The target is GTP:adenosylcobinamide-phosphate guanylyltransferase from Acidilobus: MSGPRFEVALVMAGGKGTRLWGPSKPFVEVCGLPLLEHVVRPASEVSRRVLIALSQDGLAWARSLSLPPNASLVVTNGAGYEADIGLMLETIRARPLITLPGDLVGLTPDMLLWLAERSAGLEEPVVSVVDRGRYVGISVFKDSRPGPWVDVNVEWGLVNVNTPEDYGEAFARCRPA

The starting design is a minibinder of 63 residues: SLEAKAESLALATLNSDNFEEDFSEVKRKIEDILVERGDWAEHIRIRNRFSELYQTLKAIREQ

Predicted complex (target, then binder):
Amino acid sequence: MSGPRFEVALVMAGGKGTRLWGPSKPFVEVCGLPLLEHVVRPASEVSRRVLIALSQDGLAWARSLSLPPNASLVVTNGAGYEADIGLMLETIRARPLITLPGDLVGLTPDMLLWLAERSAGLEEPVVSVVDRGRYVGISVFKDSRPGPWVDVNVEWGLVNVNTPEDYGEAFARCRPA
Amino acid sequence: SLEAKAESLALATLNSDNFEEDFSEVKRKIEDILVERGDWAEHIRIRNRFSELYQTLKAIREQ
């Protein structure tokens, strides 16, 4: 039960935030923690390295982050979400690699440990997470080459924060008991 | 393009009596092509499009 279960966690936070807060969105606090850190912290507990993909504009806020020692920043090409991930997958050869959205609230290390074990037991080299019937932006890549994918259904109740309504839902999700 | 072809084939399953099976067969055929092409950006775009289409088509059928 020891050691990292992912070689790399790639946290995608390079969006423009046009629906909410602009490029400062990854740094807005939810439940006392910058939005981005809700993902980076659990990812860092289960991964050898965490790479945080920011836009050039978002980099201006990066100094406000309290990053774990295994996390570092990269600046995206701004070619679009799929193209930016694609380039990272071609460049980073270490596997298993997990991609995570930078706007996700409710993620825990136990969820990621479970996913690492579940994905290792599947034949498909690409695993997608479907949470309560919705794709939440979590994928596991077990092979350096593209290949078949499979969905894993969970009932985690994660929140992607894109609107003021999402913010309210996220706050309710992470509010101290 | 492969993405456009994949979308057209997926949409054609909307009114199938065996929607889940037929959609899965389309997915499998496209996966085989994606394996041969080896382009990650294309793979991710098509995977994301298939995920979106599946949810949309399933919702339409359940109306």
């Amino acid at each position: 039960m020891s050691g990292p279960r992912f070689e790399v966690a790639l946290v995608m936070a390079g969006g423009k935030g046009t629906r909410l807060w602009g490029p400062s969105k990854p740094f807005v606090e939810v439940c006392g923690l910058p939005l981005l850190e809700h993902v980076v912290r659990p990812a860092s507990e289960v991964s050898r390295r965490v790479l945080i993909a920011l836009s050039q504009d978002g980099l201006a806020w990066a100094r406000s982050l309290s990053l774990p020692p295994n996390a570092s920043l990269v600046v995206t090409n701004g070619a679009g979400y799929e193209a930016d991930i694609g380039l990272m997958l071609e460049t980073i050869r270490a596997r298993p690699l997990i991609t995570l959205p930078g706007d996700l609230v409710g993620l825990t290390p136990d969820m990621l440990l479970w996913l690492a074990e579940r994905s290792a037991g599947l034949e498909e080299p690409v695993v997608s997470v479907v949470d309560r019937g919705r794709y939440v932006g979590i994928s596991v890549f077990k092979d350096s080459r593209p290949g078949p994918w499979v969905d894993v259904n969970v009932e985690w109740g994660l929140v992607n924060v894109n609107t003021p309504e999402d913010y309210g839902e996220a706050f309710a999700r992470c509010r101290p008991a | 393009s492969l993405e456009a072809k994949a979308e057209s084939l997926a949409l054609a399953t909307l009114n199938s009596d065996n929607f889940e099976e037929d959609f899965s067969e389309v997915k499998r055929k496209i996966e085989d092509i994606l394996v041969e092409r080896g382009d990650w950006a294309e793979h991710i775009r098509i995977r994301n499009r298939f995920s979106e289409l599946y949810q949309t088509l399933k919702a339409i059928r359940e109306q």

The site on the target includes a helical stretch from E82 to E90, a loop from D143 to P148, and a strand surface bearing V126, S128, S139, F141 and W149, with Y135 in a nearby loop. The binder's second helix meets the target around G147 to W149, while its third helix runs across the rest of the site. All the structures and binding effects described here are computed, so they are plausible guesses and not measurements.

Each mutant carries one mutation and is compared with the current lead, the best design up to that point. The starting design is the first lead.

## E to I at position 31

The first mutant changes E to I at position 31, in the binder's second helix, and computed binding goes down sharply. In the lead, E31 rests against the target's P148 and W149 and forms a hydrogen bond with the backbone of W149. The side chain of isoleucine cannot make that bond, and its branched shape may fit poorly here. The mutant has no reliably predicted placement on the target, however, so this explanation rests on the old contacts alone. E31 stays.

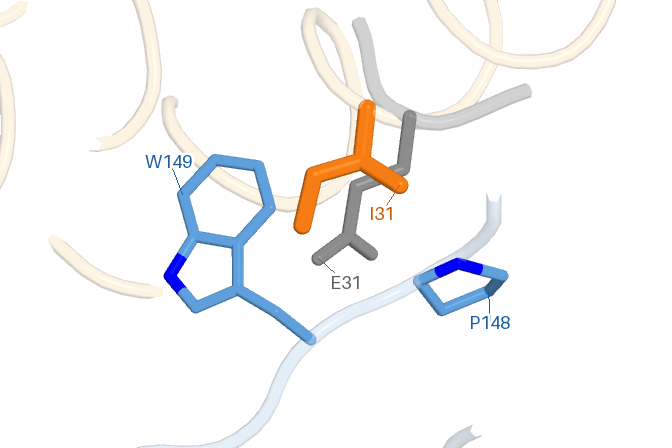
E to I at position 31, with the old side chain in gray, the new one in orange, and the target's P148 and W149 in blue. Here and below, any dashes link polar atoms that lie close in one sampled model; a bond that most other predictions lack is treated as absent in the text.

## R to K at position 47

Changing R to K at position 47, in the third helix, is strongly favored by the calculation. Both side chains lie against the target's V126 and W149 and hydrogen bond to S128 and S139. Either suits a patch where nonpolar groups sit beside hydroxyls, since each has a hydrocarbon stem and a tip that donates hydrogen bonds.

The differences appear at neighboring binder residues. N48 gains a hydrogen bond to the target's Y135, I44 reaches F141, and H43 shifts its packing from V126 to G147, while S51 loses its contact with Y135. A reasonable inference is that the smaller tip of lysine lets the helix settle better against the site. This mutant becomes the current lead, and K47 is carried forward.

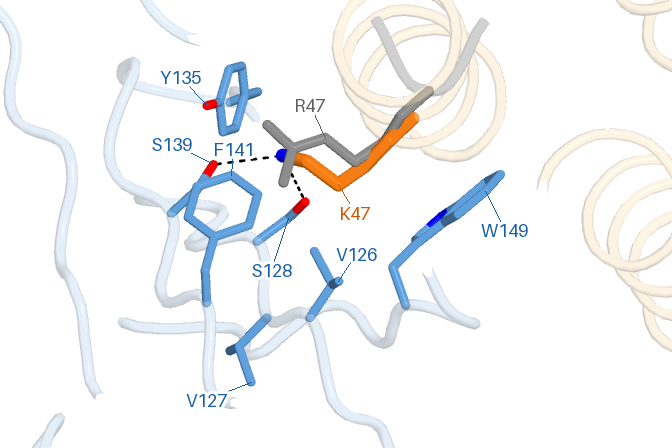
R to K at position 47, among target residues that include V126, S128, S139 and W149.

## K to Y at position 27

With K to Y at position 27, in the second helix, the design is much less likely to bind, by the model. K27 lies along the target's W149 and hydrogen bonds to its backbone, whereas the tyrosine finds no consistent partner. The binder's E31 and L34 also lose their packing against W149, which now meets W40 and H43 instead. This rearrangement suggests that the flexible lysine helps hold the second helix in place in a way the rigid ring cannot. The lead keeps K27.

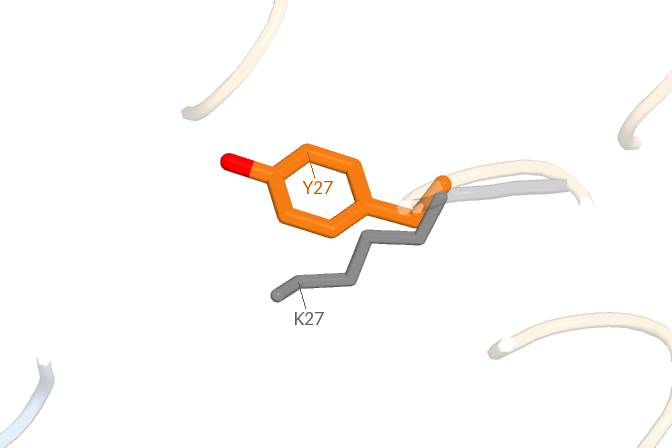
K to Y at position 27, with the old binder superimposed on the new pose and no target residue near enough to show.

## V to L at position 35

The mutation of V to L at position 35, later in the second helix, is computed to be unfavorable. V35 sits against the target's G147, but leucine only grazes P146 and G147, and the binder's H43 loses its own packing on G147. Glycine has no side chain, so its partner must fit directly against the backbone. Compact valine probably does that better than the longer leucine, and it is retained.

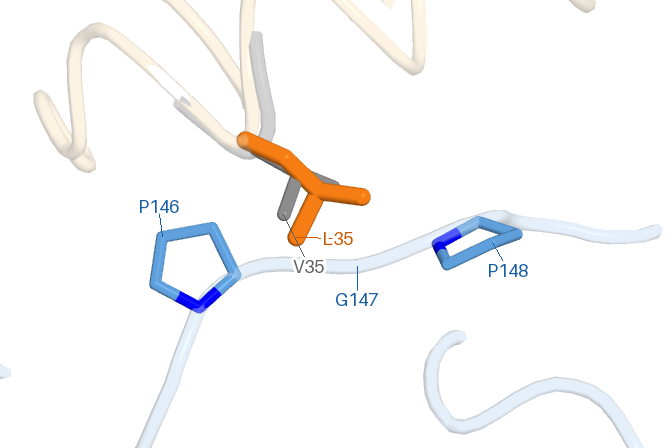
V to L at position 35, beside the target's P146, G147 and P148.

## N to D at position 48

Mutating N to D at position 48, in the third helix, leaves computed binding about the same. Aspartate has nearly the shape of asparagine and preserves both the hydrogen bond and the packing with the target's Y135. The binder's S51 also picks up a contact with that ring, but the new negative charge lies near the target's acidic E82. These effects may offset each other, or each may simply be small. The current lead is unchanged.

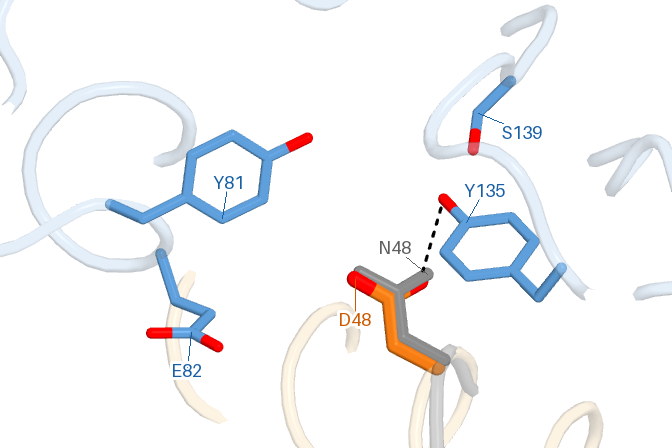
N to D at position 48, with the target's Y81, E82, Y135 and S139.

## F to L at position 50

The calculation strongly disfavors F to L at position 50, in the third helix. Both residues touch the target's W149, so the contact itself survives, though the neighboring binder residue S51 loses the hydrogen bond it makes to the target's S128 in the current lead. A phenyl ring probably offers tryptophan a broader, better matched surface than leucine does, and may thereby steady this part of the helix. F50 remains.

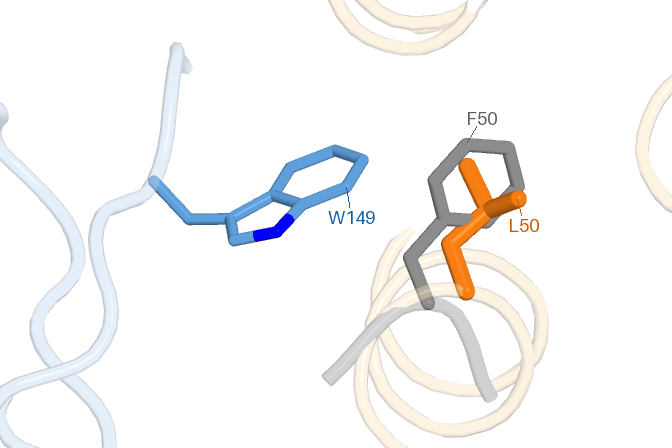
F to L at position 50, next to the target's W149.

## D to E at position 39

For D to E at position 39, in the loop before the third helix, the calculation shows no clear preference. D39 lies close to the target's E90, an apparently awkward pairing of negative charges. Glutamate keeps the charge but is no longer near E90, and it only brushes P146. Since relieving the pairing brings no evident benefit, it may cost little to begin with. The lead continues with D39.

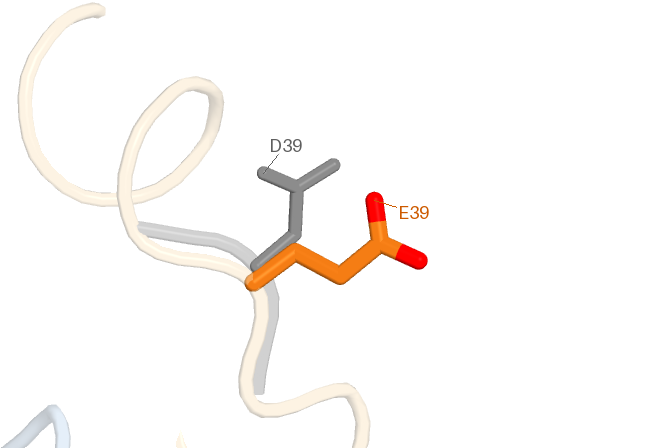
D to E at position 39, with no target residue close enough to appear.

## K to F at position 47

Computed binding falls steeply with K to F at position 47. The lysine combines nonpolar contact with the target's V126 and W149 and hydrogen bonds to S128 and S139. Phenylalanine could in principle supply the former, but it would put a bulky ring beside serine hydroxyls that it cannot pair with. That is only an inference, because the prediction yields no trustworthy arrangement for this complex. K47 is kept.

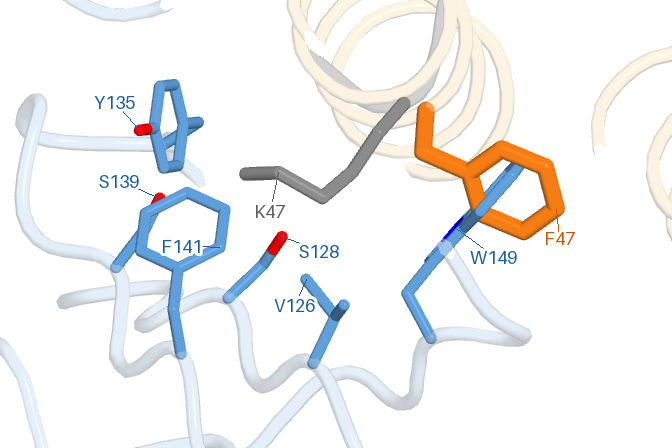
K to F at position 47, with the mutant superimposed on the earlier design's pose near the target's V126, S128, S139 and W149.

## S to N at position 51

The mutant with S to N at position 51, in the third helix, is far less likely to bind, by the model. In the current lead, S51 hydrogen bonds to the target's S128 and D151. Asparagine gives up these bonds and instead bonds to and leans on Y135. Meanwhile the binder's N48 loses its hold on Y135, and Q55 moves from the target's V130 to that same tyrosine. The longer amide seems to take over a neighbor's partner while abandoning its own. The mutation is dropped.

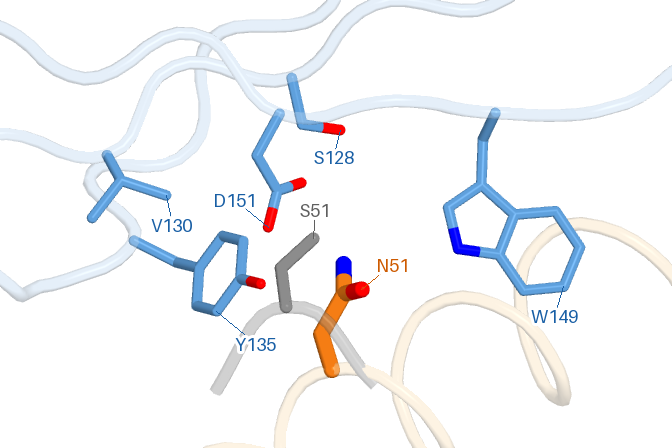
S to N at position 51, shown with the target's S128, V130, Y135 and D151.

## S to L at position 51

The change of S to L at position 51 is computed to be roughly neutral. Leucine also forfeits the hydrogen bonds to the target's S128 and D151, but it packs against both Y135 and D151. The binder's N48 loses its hydrogen bond to Y135 while still touching the ring. Added packing plausibly makes up for the lost bonds, with less disturbance to the neighbors than asparagine causes. With no predicted gain, the lead stays as it is.

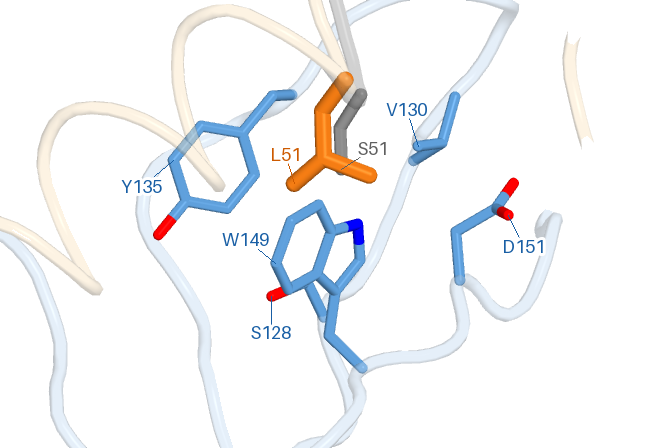
S to L at position 51, shown with the target's S128, V130, Y135 and D151.

## E to A at position 31

Computed binding goes down with E to A at position 31. Alanine still touches the target's W149, but it neither reaches P148 nor bonds to the W149 backbone. Farther away, the binder's S51 loses its bond to the target's S128, and D39 is no longer close to E90. Alanine and isoleucine are both disfavored here, which points to a role for the polar tip of glutamate, and the milder penalty for alanine may mean that a small residue is easier to accommodate. E31 is again retained.

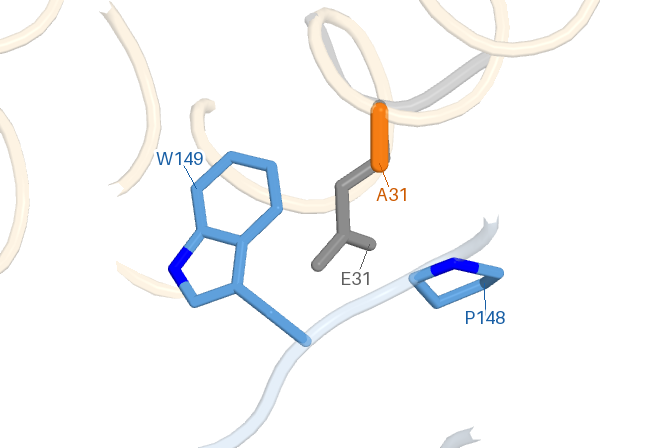
E to A at position 31, beside the target's P148 and W149.

## W to F at position 40

The mutation of W to F at position 40, at the start of the third helix, is computed to be highly unfavorable. W40 nestles between the target's helix, at G86 and L89, and its loop, at S144 to P146, touching F141 and hydrogen bonding to the backbone of S144. Phenylalanine occupies much the same place but loses that bond. The binder's S51 also loses its bond to the target's S128 and gains contact with Y135. The pocket appears to need the larger indole ring, its NH donor, or both. W40 stays in the lead.

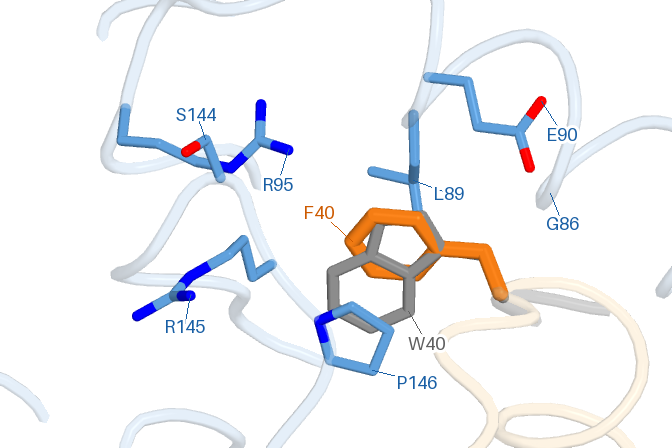
W to F at position 40, among target residues that include G86, L89, E90, S144 and P146.

## I to M at position 44

Changing I to M at position 44, in the third helix, is disfavored by the calculation. Both residues contact the target's E82, I85, L89 and F141, so their direct partners do not explain the difference. Elsewhere, the binder's K47 loses its bond to the target's S139 and N48 parts from Y135, although V35, H43 and S51 gain contacts. The stiffer, branched isoleucine may position the helix better for its polar neighbors. The lead keeps I44.

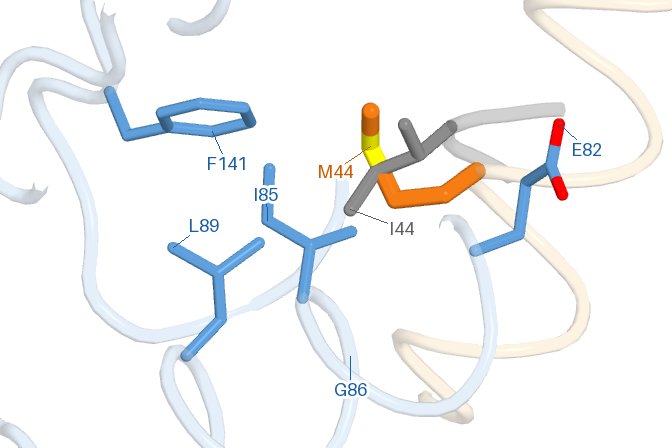
I to M at position 44, with the target's E82, I85, G86, L89 and F141.

## K to A at position 47

With K to A at position 47, computed binding drops a long way. Alanine keeps a contact with the target's W149 but loses V126 and the hydrogen bonds to S128 and S139. The binder's S51 loses its bond to S128 as well. Taken with arginine and phenylalanine, this suggests that the position needs reach, a hydrogen bond donor and a slim shape together. Of the residues tried, only lysine offers all of these, and it remains in place.

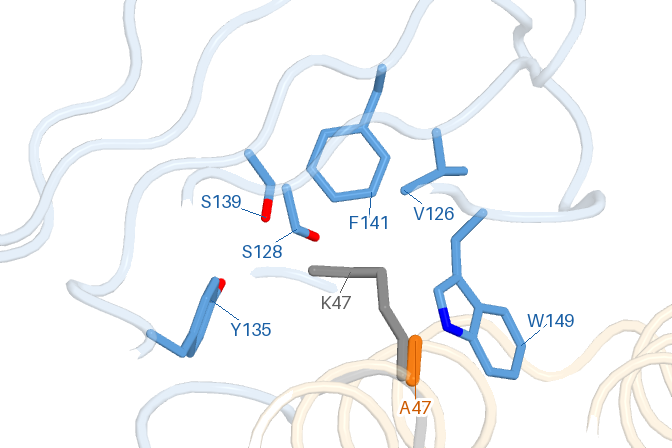
K to A at position 47, facing target residues that include V126, S128, S139 and W149.

## N to S at position 48

The calculation heavily disfavors N to S at position 48. Asparagine both packs against and hydrogen bonds to the target's Y135, while serine makes no lasting contact with the target. The bond from the binder's S51 to S128 also disappears. Because aspartate is tolerated here, the likely requirement is a polar side chain long enough to reach the tyrosine. N48 is retained.

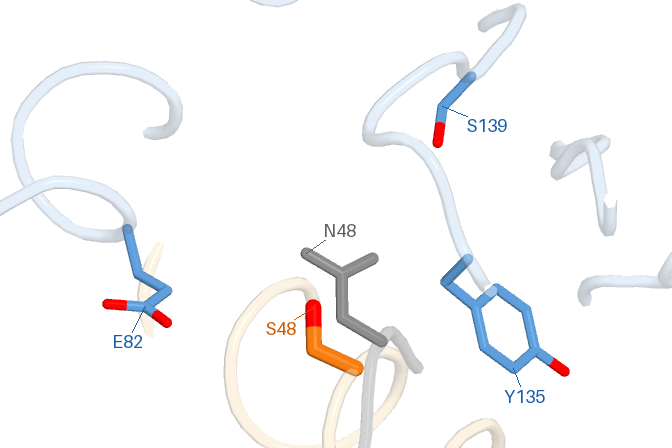
N to S at position 48, near the target's E82, Y135 and S139.

## S to T at position 51

With S to T at position 51, computed binding goes up. Threonine keeps the hydrogen bonds that serine makes to the target's S128 and D151, and adds packing against S128, Y135 and D151. Asparagine and leucine each give up those bonds in exchange for new contacts. Threonine probably benefits from avoiding that trade, since it retains the hydroxyl while its extra methyl group fills nearby space. This mutant becomes the current lead.

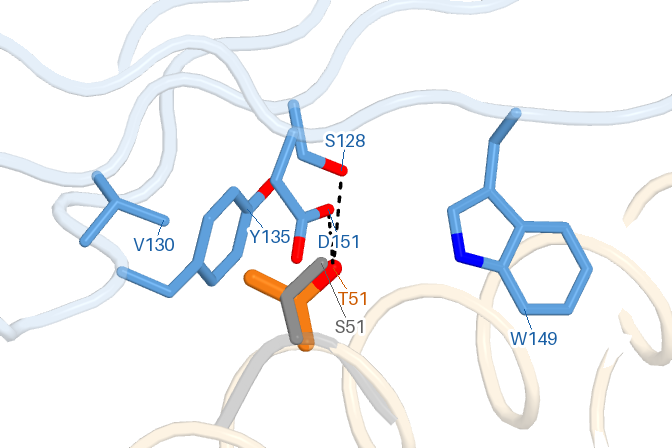
S to T at position 51, shown with the target's S128, V130, Y135 and D151.

## The final design and its site

The best design overall carries R to K at position 47 and S to T at position 51. By the model, it is much more likely to bind than the starting design, and its interface is predicted with confidence.

Its sequence is: SLEAKAESLALATLNSDNFEEDFSEVKRKIEDILVERGDWAEHIRIKNRFTELYQTLKAIREQ

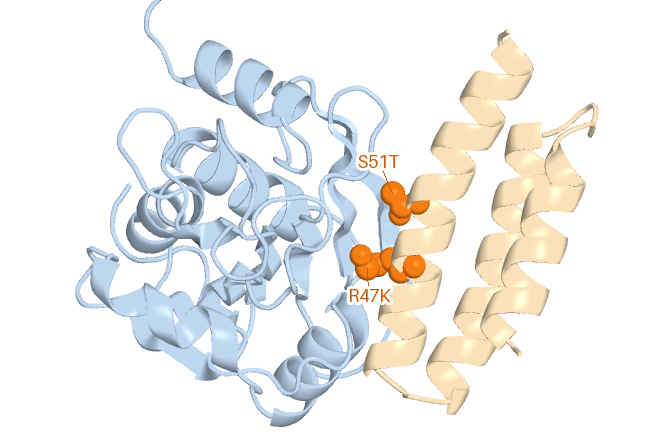
The whole final complex, with the target in pale blue, the binder in pale orange, and the side chains that differ from the start as orange spheres.

The predictions favor a binder that surrounds the target's W149 and also pairs with its backbone. Long, polar side chains at binder positions 27 and 31, lysine and glutamate respectively, do both jobs, supported by an aromatic ring at position 50 and a compact valine at position 35 against the adjacent loop. Toward the target's helix, the preference is for tryptophan at position 40 and the branched, nonpolar isoleucine at position 44.

Along the target's strands and Y135, the predictions favor side chains that pack and hydrogen bond at once: lysine at binder position 47, asparagine or aspartate at 48, and threonine at 51. Position 39 accepts either acidic residue. The changes to avoid, by the calculation, are nonpolar replacements at positions 31 and 47, the broader arginine at 47, tyrosine at 27, smaller side chains at 40, 48 and 50, longer ones at 35 and 44, and asparagine at 51. At this site, the computed gains come from modest changes of shape that leave the existing hydrogen bonds intact.